# Fitting a minibinder to a Leptospiraceae protein-tyrosine-phosphatase

A surface that mixes charged and nonpolar groups poses a chemical problem: a binder must cover the greasy side chains while replacing the water it strips from the polar ones. The site on this Leptospiraceae protein-tyrosine-phosphatase is such a surface, built from helices and loops. All structures and outcomes here are computed, and none is measured experimentally.

Target sequence: MERKIKVLFVCLGNICRSPAAEAVFRLLVNQANLSDRFEIDSAGTGSWHEGELADPRMRKTAKKHGIEMTHHARQIKKKDLEYYDYIFVMDGKNYFDVKHIANNQTEKNKIIKLRRFDDSVENEPDVPDPYYGDIRGFEEVWSIVSRSGKGVLEWIMQNSPECFQK

Starting binder sequence: QPRVDFERMSPEERRAYRRYRRARRELVESGGGGSSRLRRREEEAFAGLSPENQAAAAANSARLDRVLDRISSASSRRRRRRRRRRRQ

A model of the two together, with the target as the first chain:
């Protein structure tokens, strides 16, 4: 009945960080019994991996935590800036690239670095790109997006309390 | 319809808000049996918010706590089911 809150997670290739963040956030929302209030997706600033499943190492990491990652990579489009209410980017380069395709200040205001909501750090550091590292880097990303995902959910509920007043 | 105005917070107030939310989360995850140290941290962090944001945070805390409790409970059930499936 009520309008869904639309959330997009964005990284470079849409095969490691952003689809992990998407999958974790979807699980958290399900666990909170709020699935009917959210529409969740992820995208990449580049197009190199369009159509691909997430990196096998990220999928293996997610599976250890009980999650199957099924997202197929896609590139972010200008229309995503209009459509989504919140766009969470993984690093400063992602922020810059997404901001560059925004049409106005309202759209620019939707773009937020994910680790603003990681309560274990102070200054909104980047989510490290695990692609060129070992499996420890993938576990680190998983830990970061899990912690940040809880913060995002809490913050969205505080930022839009009228959407959750049933 | 009070809301926490994160955008108008100074960096110091944002840190206080994050500490407050972290303390609340820990209290919920401990099943309501949080330590006096944890409650003190919550109180100190809450005091760092503006009066307007204190009112908004307090008004929303029960709802957020229920959400966190659902997540914690669901996570525990998932871990137990996965362990049972692996043991055959």
């Amino acid at each position: 009945m009520e309008r869904k809150i639309k959330v997009l997670f964005v990284c470079l290739g849409n095969i490691c960080r952003s689809p992990a963040a998407e999958a974790v956030f979807r699980l958290l929302v399900n666990q909170a019994n709020l699935s009917d209030r959210f529409e969740i997706d992820s995208a990449g600033t580049g197009s190199w991996h369009e159509g691909e499943l997430a990196d096998p190492r990220m999928r293996k990491t997610a599976k250890k935590h009980g999650i199957e990652m099924t997202h197929h990579a896609r590139q972010i489009k200008k229309k995503d800036l209009e459509y989504y209410d919140y766009i969470f980017v993984m690093d400063g380069k992602n922020y810059f690239d997404v901001k560059h395709i925004a049409n106005n200040q309202t759209e620019k205001n939707k773009i937020i670095k994910l680790r603003r909501f990681d309560d274990s750090v102070e200054n909104e550091p980047d989510v490290p790109d695990p692609y060129y590292g070992d499996i420890r880097g993938f576990e680190e990303v998983w830990s970061i997006v899990s912690r940040s995902g809880k913060g995002v959910l809490e913050w969205i509920m505080q930022n839009s309390p009228e959407c959750f007043q049933k | 319809q009070p809301r926490v105005d994160f955008e108008r917070m100074s960096p110091e107030e944002r840190r206080a808000y994050r500490r407050y939310r972290r303390a609340r989360r820990e209290l919920v995850e401990s099943g309501g049996g949080g330590s006096s140290r944890l409650r003190r941290r919550e109180e100190e962090a809450f005091a760092g918010l503006s009066p307007e944001n204190q009112a908004a945070a307090a008004a929303n805390s029960a709802r957020l706590d229920r959400v966190l409790d659902r997540i914690s409970s669901a996570s525990s059930r998932r871990r137990r089911r996965r362990r049972r499936r692996r043991r055959q």

The 88-residue binder meets the target through its N-terminal loop and helices 1 and 3. Each variant is made from, and compared with, the running best, initially the starting design. Mutations are always in the binder, and the residues they contact are always the target's.

## 1. Q1H and R18E

Binder Gln1, in the loop, hydrogen-bonds to target Gln165, and Arg18 of helix 1 to the backbone of Glu122. Replacing both is expected to reduce affinity greatly. No reliable complex emerges, perhaps because Glu18 brings negative charge to an acidic target loop.

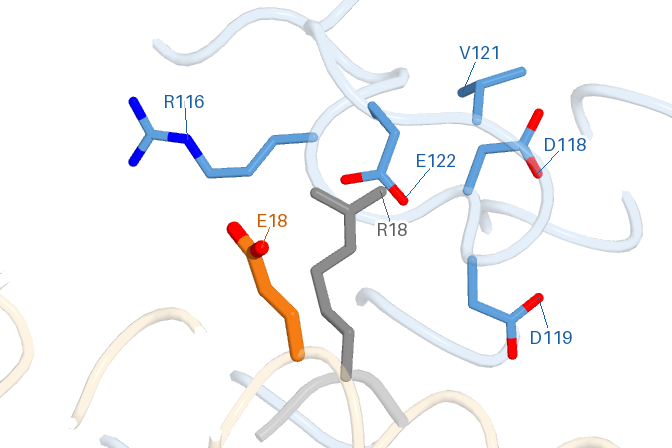
R18E laid onto the earlier pose, with the old side chain gray, the new one orange, and target residues including Asp119 and Glu122 blue. These views use one predicted model apiece and draw its polar contacts as dashes; the text follows the consensus of the predictions, so the two can differ.

## 2. Q1M and R22I

Gln1 bonds to target Gln165, while Arg22 of helix 1 lies against Asp119 and bonds to its backbone. The variant is expected to reduce affinity. Met1 rests on Pro161 and Ile22 on Asp119, but both hydrogen bonds vanish, suggesting that nonpolar contact is a poor replacement.

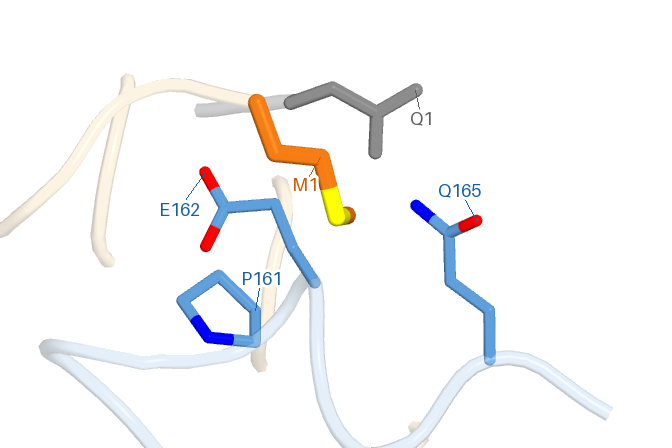
Q1M near target Pro161, Glu162 and Gln165.

## 3. F6E and R21N

Phe6 in the loop leans on target Arg116, and Arg21 of helix 1 forms a salt bridge with Glu154. A large reduction in affinity is expected. The binder finds no dependable placement; losing the ring, the positive charge or both could be responsible.

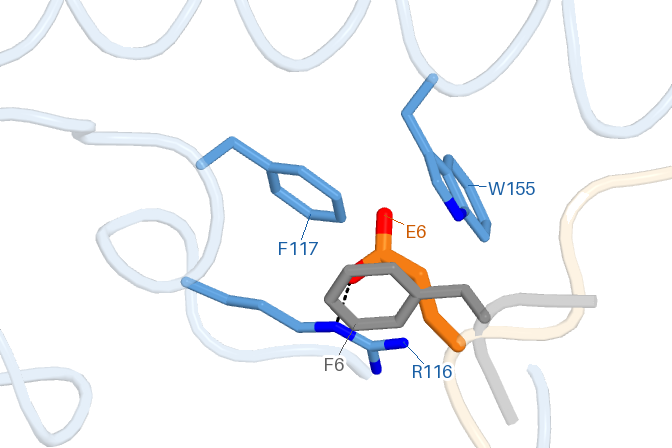
F6E near target Arg116, Phe117 and Trp155.

## 4. N60F and A74R

On helix 3, Asn60 touches target Gln158 and Ala74 touches Gln31. Together the mutations are expected to reduce affinity. Phe60 reaches Met157, Pro161 and Phe164, but Arg74 finds no lasting partner. Binder Glu29 and Arg78 also lose contacts, which may outweigh the gain.

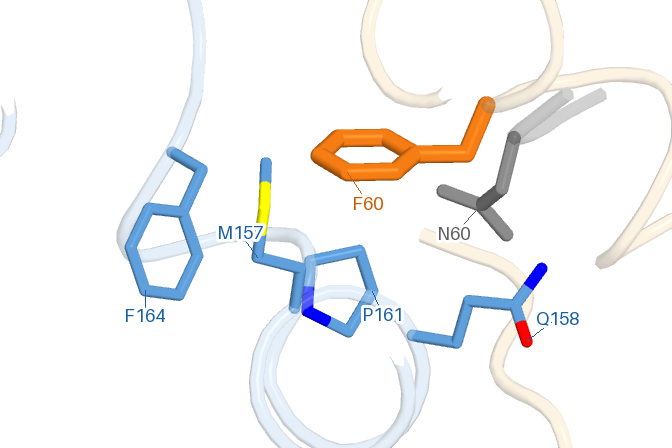
N60F beside target Met157, Pro161 and Phe164.

## 5. Y17R, L68I and R78S

Tyr17 of helix 1 hydrogen-bonds to target Gln158. On helix 3, Leu68 meets Glu154, while Arg78 touches Leu27 and bonds to the Gly66 backbone. Affinity is expected to fall sharply. With widely separated contacts altered and no credible complex, the cause remains open.

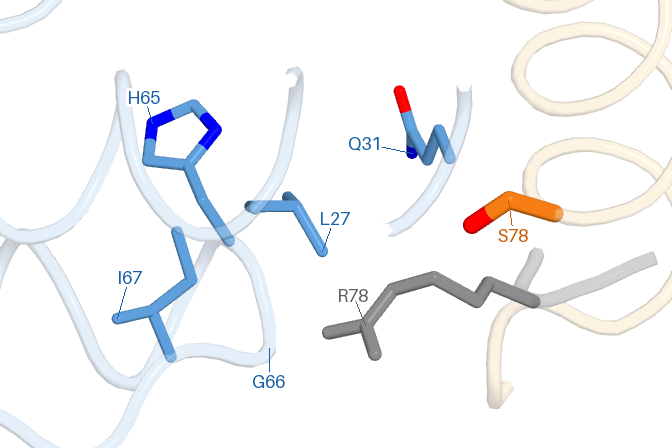
R78S near target Leu27, His65 and Gly66.

## 6. L64M and S75E

On helix 3, Leu64 sits against target Glu154, Met157 and Gln158, and Ser75 hydrogen-bonds to Gln31. This pair is expected to enhance affinity and enters the running best. Met64 keeps the same neighbors, while Glu75 forms a salt bridge with Lys150. That charge pair is a plausible reason, although methionine's flexibility may also help.

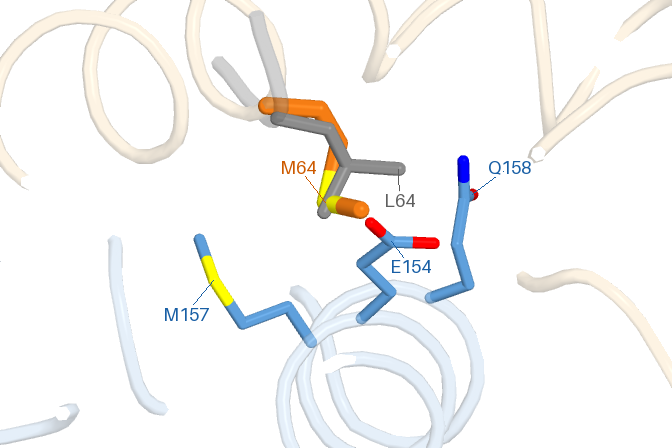
L64M against target Glu154, Met157 and Gln158.

## 7. R70Q and A74M

Arg70 of helix 3 bonds to the backbone of target Ala32, and Ala74 touches Gln31. Reduced affinity is expected. Gln70 and Met74 stay beside those partners, but the hydrogen bond disappears, possibly because glutamine is shorter. Binder Ile71 also leaves target Leu28.

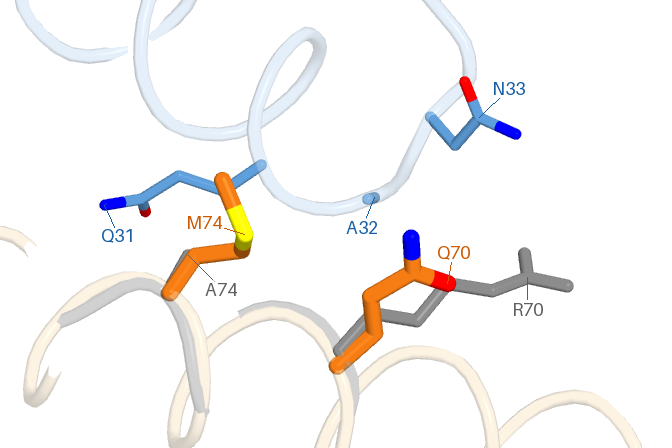
R70Q and A74M beside target Gln31, Ala32 and Asn33.

## 8. A57I and S61A

Ala57 of helix 3 only grazes target Gln158, and Ser61 has no consistent partner. The variant is expected to enhance affinity and becomes the running best. Neither new side chain adds contact, though binder Arg21 gains a salt bridge with target Asp119. The effect may be indirect, since alanine favors a helix more than serine does.

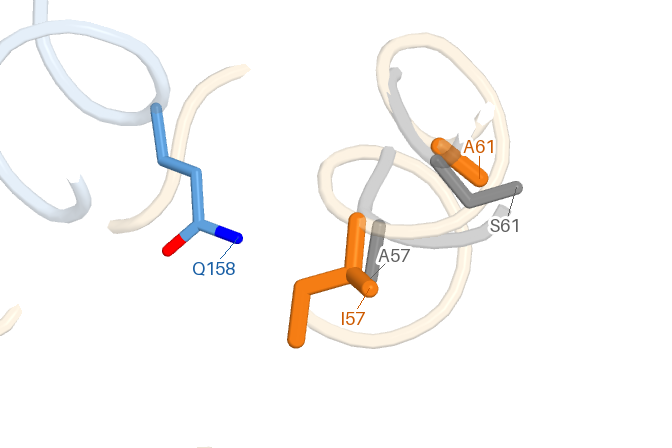
A57I and S61A near target Gln158.

## 9. R3Q and I71W

Arg3 in the loop lies on target Asn159 and Pro161, and Ile71 of helix 3 on Gln31 and Ala32. These mutations are expected to reduce affinity. Gln3 bonds to the Asn159 backbone, and Trp71 reaches Leu28, Lys150 and Leu153. However, binder Gln1 and Val4 lose hydrogen bonds, so the local gains may come at the loop's expense.

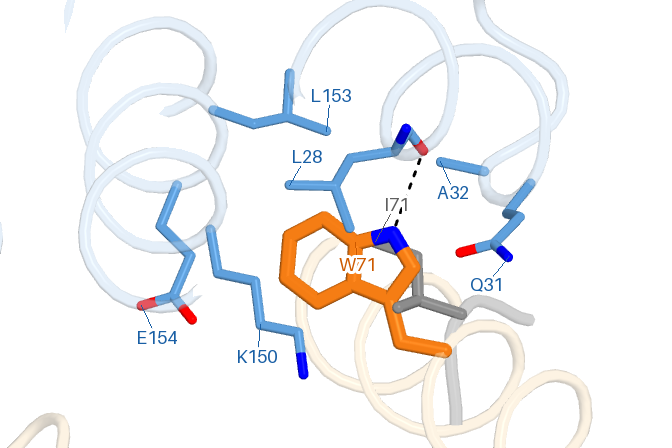
I71W among target Leu28, Gln31, Lys150 and Leu153.

## 10. E7K and I71E

Glu7 in the loop pairs with target Arg116, and Ile71 covers Gln31 and Ala32. The expected result is a steep reduction in affinity. No trustworthy complex forms: Lys7 would face a like charge, and Glu71 would put a carboxylate on a partly nonpolar patch.

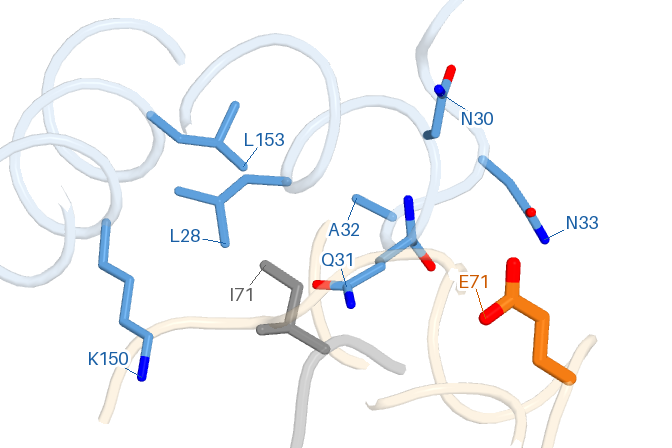
I71E laid onto the earlier pose near target Leu28, Gln31 and Ala32.

## 11. R21E and V67T

Arg21 now pairs with target Asp119 and bonds to the Gly151 backbone, while Val67 of helix 3 touches Met157. This variant is expected to reduce affinity greatly. Its placement is unresolved, as with Asn21, suggesting a need for positive charge here, though Thr67 also brings a hydroxyl to a greasy contact.

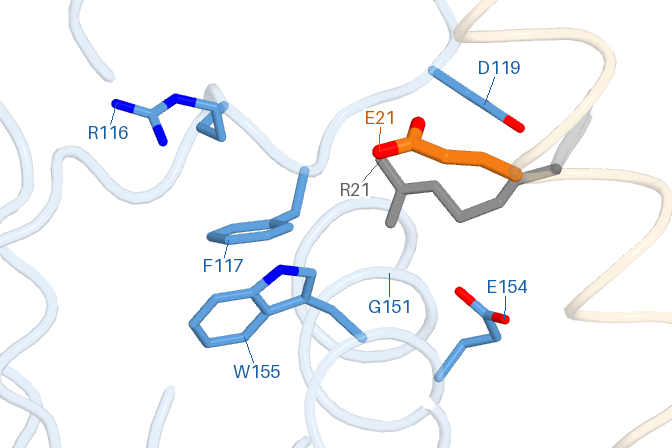
R21E near target Asp119, Gly151 and Glu154.

## 12. F6S and R15H

Phe6 rests on target Arg116, and Arg15 of helix 1 on Glu122. Affinity is expected to decline. Ser6 hydrogen-bonds to Trp155 and His15 to Glu122, but binder Glu7 loses its salt bridge and Tyr17 its hydrogen bond. A ring at position 6 may help hold these neighbors in place.

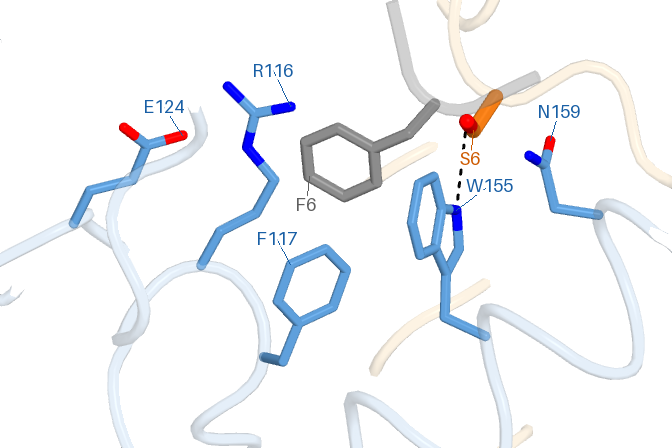
F6S near target Arg116 and Trp155.

## 13. I57R, R63Q and R82H

Along helix 3, Ile57 skims target Gln158 and Arg82 skims Lys64 and His65, while Arg63 touches Met157 and Phe164 and bonds to the latter's backbone. The trio is expected to reduce affinity markedly. Arg57 and His82 remain peripheral, and Gln63 keeps the bond but no longer lies against Phe164. Binder Leu68 leaves target Glu154. These modest changes do not fully explain the drop.

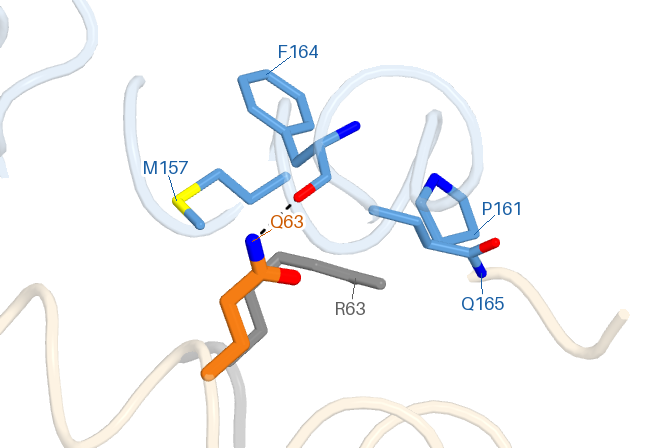
R63Q near target Met157 and Phe164.

## 14. F6W, N60M and R63K

Phe6 contacts target Arg116, Asn60 now just brushes Met157 and Pro161, and Arg63 engages Met157 and Phe164. The combination is expected to enhance affinity and is carried into the running best. Trp6 stays on Arg116, Met60 settles onto Met157 and Pro161, and Lys63 bonds to the backbones of Phe164 and Gln165. Binder Val4 adds a backbone bond to target Asn159. Nonpolar cover alongside hydrogen bonding probably helps, but no single mutation can be credited.

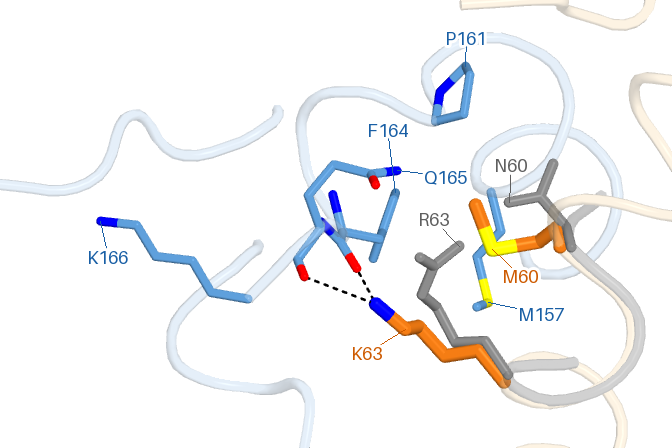
R63K and N60M beside target Met157, Pro161, Phe164 and Gln165.

## 15. V4R, E26Q and R70Q

Val4 makes backbone hydrogen bonds with target Gln158 and Asn159, Glu26 of helix 1 has no regular partner, and Arg70 bonds to Ala32. A large loss of affinity is expected. Arg4 turns to Trp155 and loses the Gln158 bond, Gln26 stays unengaged, and Gln70 hardly reaches the target. Binder Gln1 and Arg3 lose contacts too, suggesting a displaced loop.

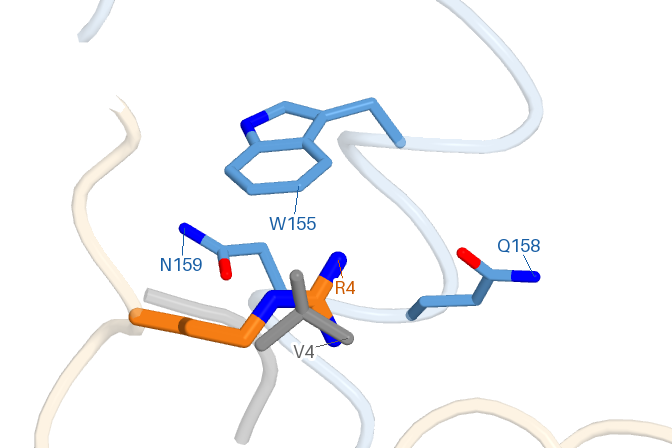
V4R near target Trp155, Gln158 and Asn159, with the old binder laid onto the new pose.

## 16. Q1R and I71F

Gln1 touches target Pro161 and bonds to Gln165, while Ile71 covers Leu28 and Ala32. This pairing is expected to reduce affinity. Arg1 makes only glancing contact. Phe71 spreads to Lys150 and Leu153, as tryptophan did, but binder Arg21 and Arg78 lose their bonds to the target's Gly151 and His65 backbones. The ring may shift the binder's seating.

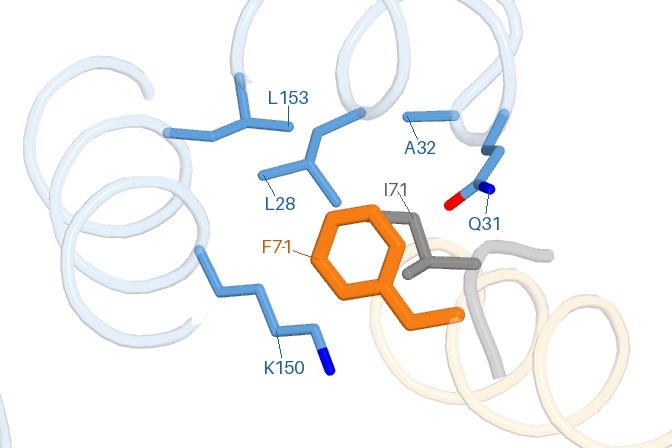
I71F among target Leu28, Gln31, Lys150 and Leu153.

## 17. R3Q, R15Y and V67I

Arg3 lies on target Asn159 and Pro161, Arg15 scarcely reaches Glu122, and Val67 meets Ala32 and Met157. Affinity is expected to drop substantially. Gln3 keeps its neighbors, Tyr15 rests on Glu122, and Ile67 adds Leu34. Elsewhere, binder Val4 loses its Asn159 bond, Arg25 loses its Glu154 salt bridge, and Arg21 shifts partners. This rearrangement may matter more than the added contact.

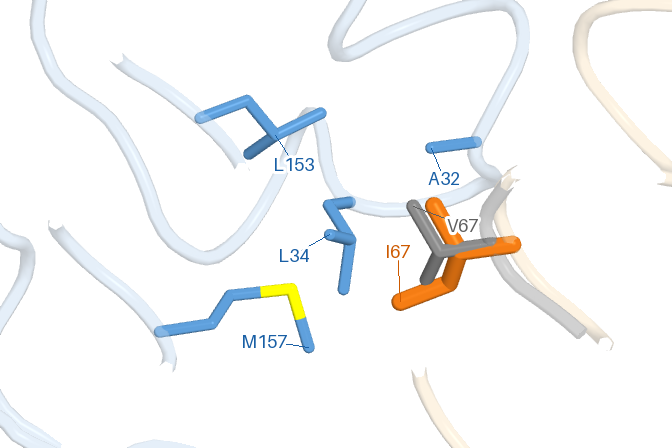
V67I beside target Ala32, Leu34 and Met157.

## 18. Q1I and V4H

Gln1 bonds to target Gln165, and Val4 to Gln158 and Asn159. The variant is expected to reduce affinity severely. No convincing complex is found, possibly because isoleucine's side chain cannot hydrogen-bond and histidine crowds the close backbone approach.

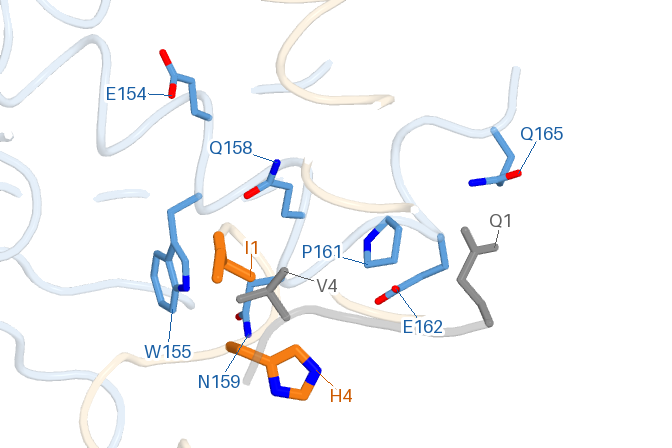
Q1I and V4H laid onto the earlier pose near target Gln158, Asn159 and Gln165.

## The resulting design

Variant 14 is the best overall, carrying F6W, A57I, N60M, S61A, R63K, L64M and S75E. Its interface is modelled with confidence, and it is expected to enhance affinity greatly over the start.

Final binder sequence: QPRVDWERMSPEERRAYRRYRRARRELVESGGGGSSRLRRREEEAFAGLSPENQAAIAAMAAKMDRVLDRISSAESRRRRRRRRRRRQ

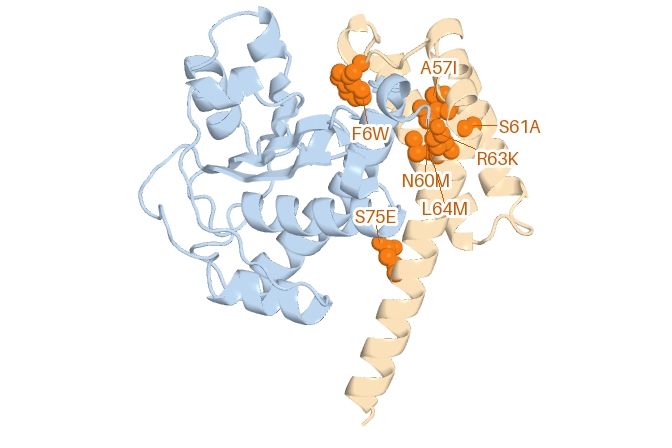
The final complex, with the target pale blue, the binder pale orange and side chains that differ from the start as orange spheres.

## What the target wants

Because mutations come in groups, these preferences are inferences. In the binder's loop, the predictions favor glutamine at 1, arginine at 3 and compact valine at 4 along the target's Gln158 to Gln165 stretch, with an aromatic ring at 6 and glutamate at 7 for target Arg116.

On helix 1, they favor Tyr17 bonding to target Gln158, and arginines at 21 and 25 facing target Asp119 and Glu154. Target Lys150 takes glutamates from binder positions 29 and 75.

On helix 3, they favor methionines at 60 and 64 over target Met157, with aliphatic Val67, Leu68 and Ile71 and small Ala74 continuing the contact face. Binder Lys63, Arg70 and Arg78 supply long donors to the target's backbone.

The predictions argue against acids facing the target's acidic loop, losing the ring at 6, shortening position 70, and placing rings or charge at 71. Added local contact is a poor guide when established hydrogen bonds and salt bridges disappear elsewhere.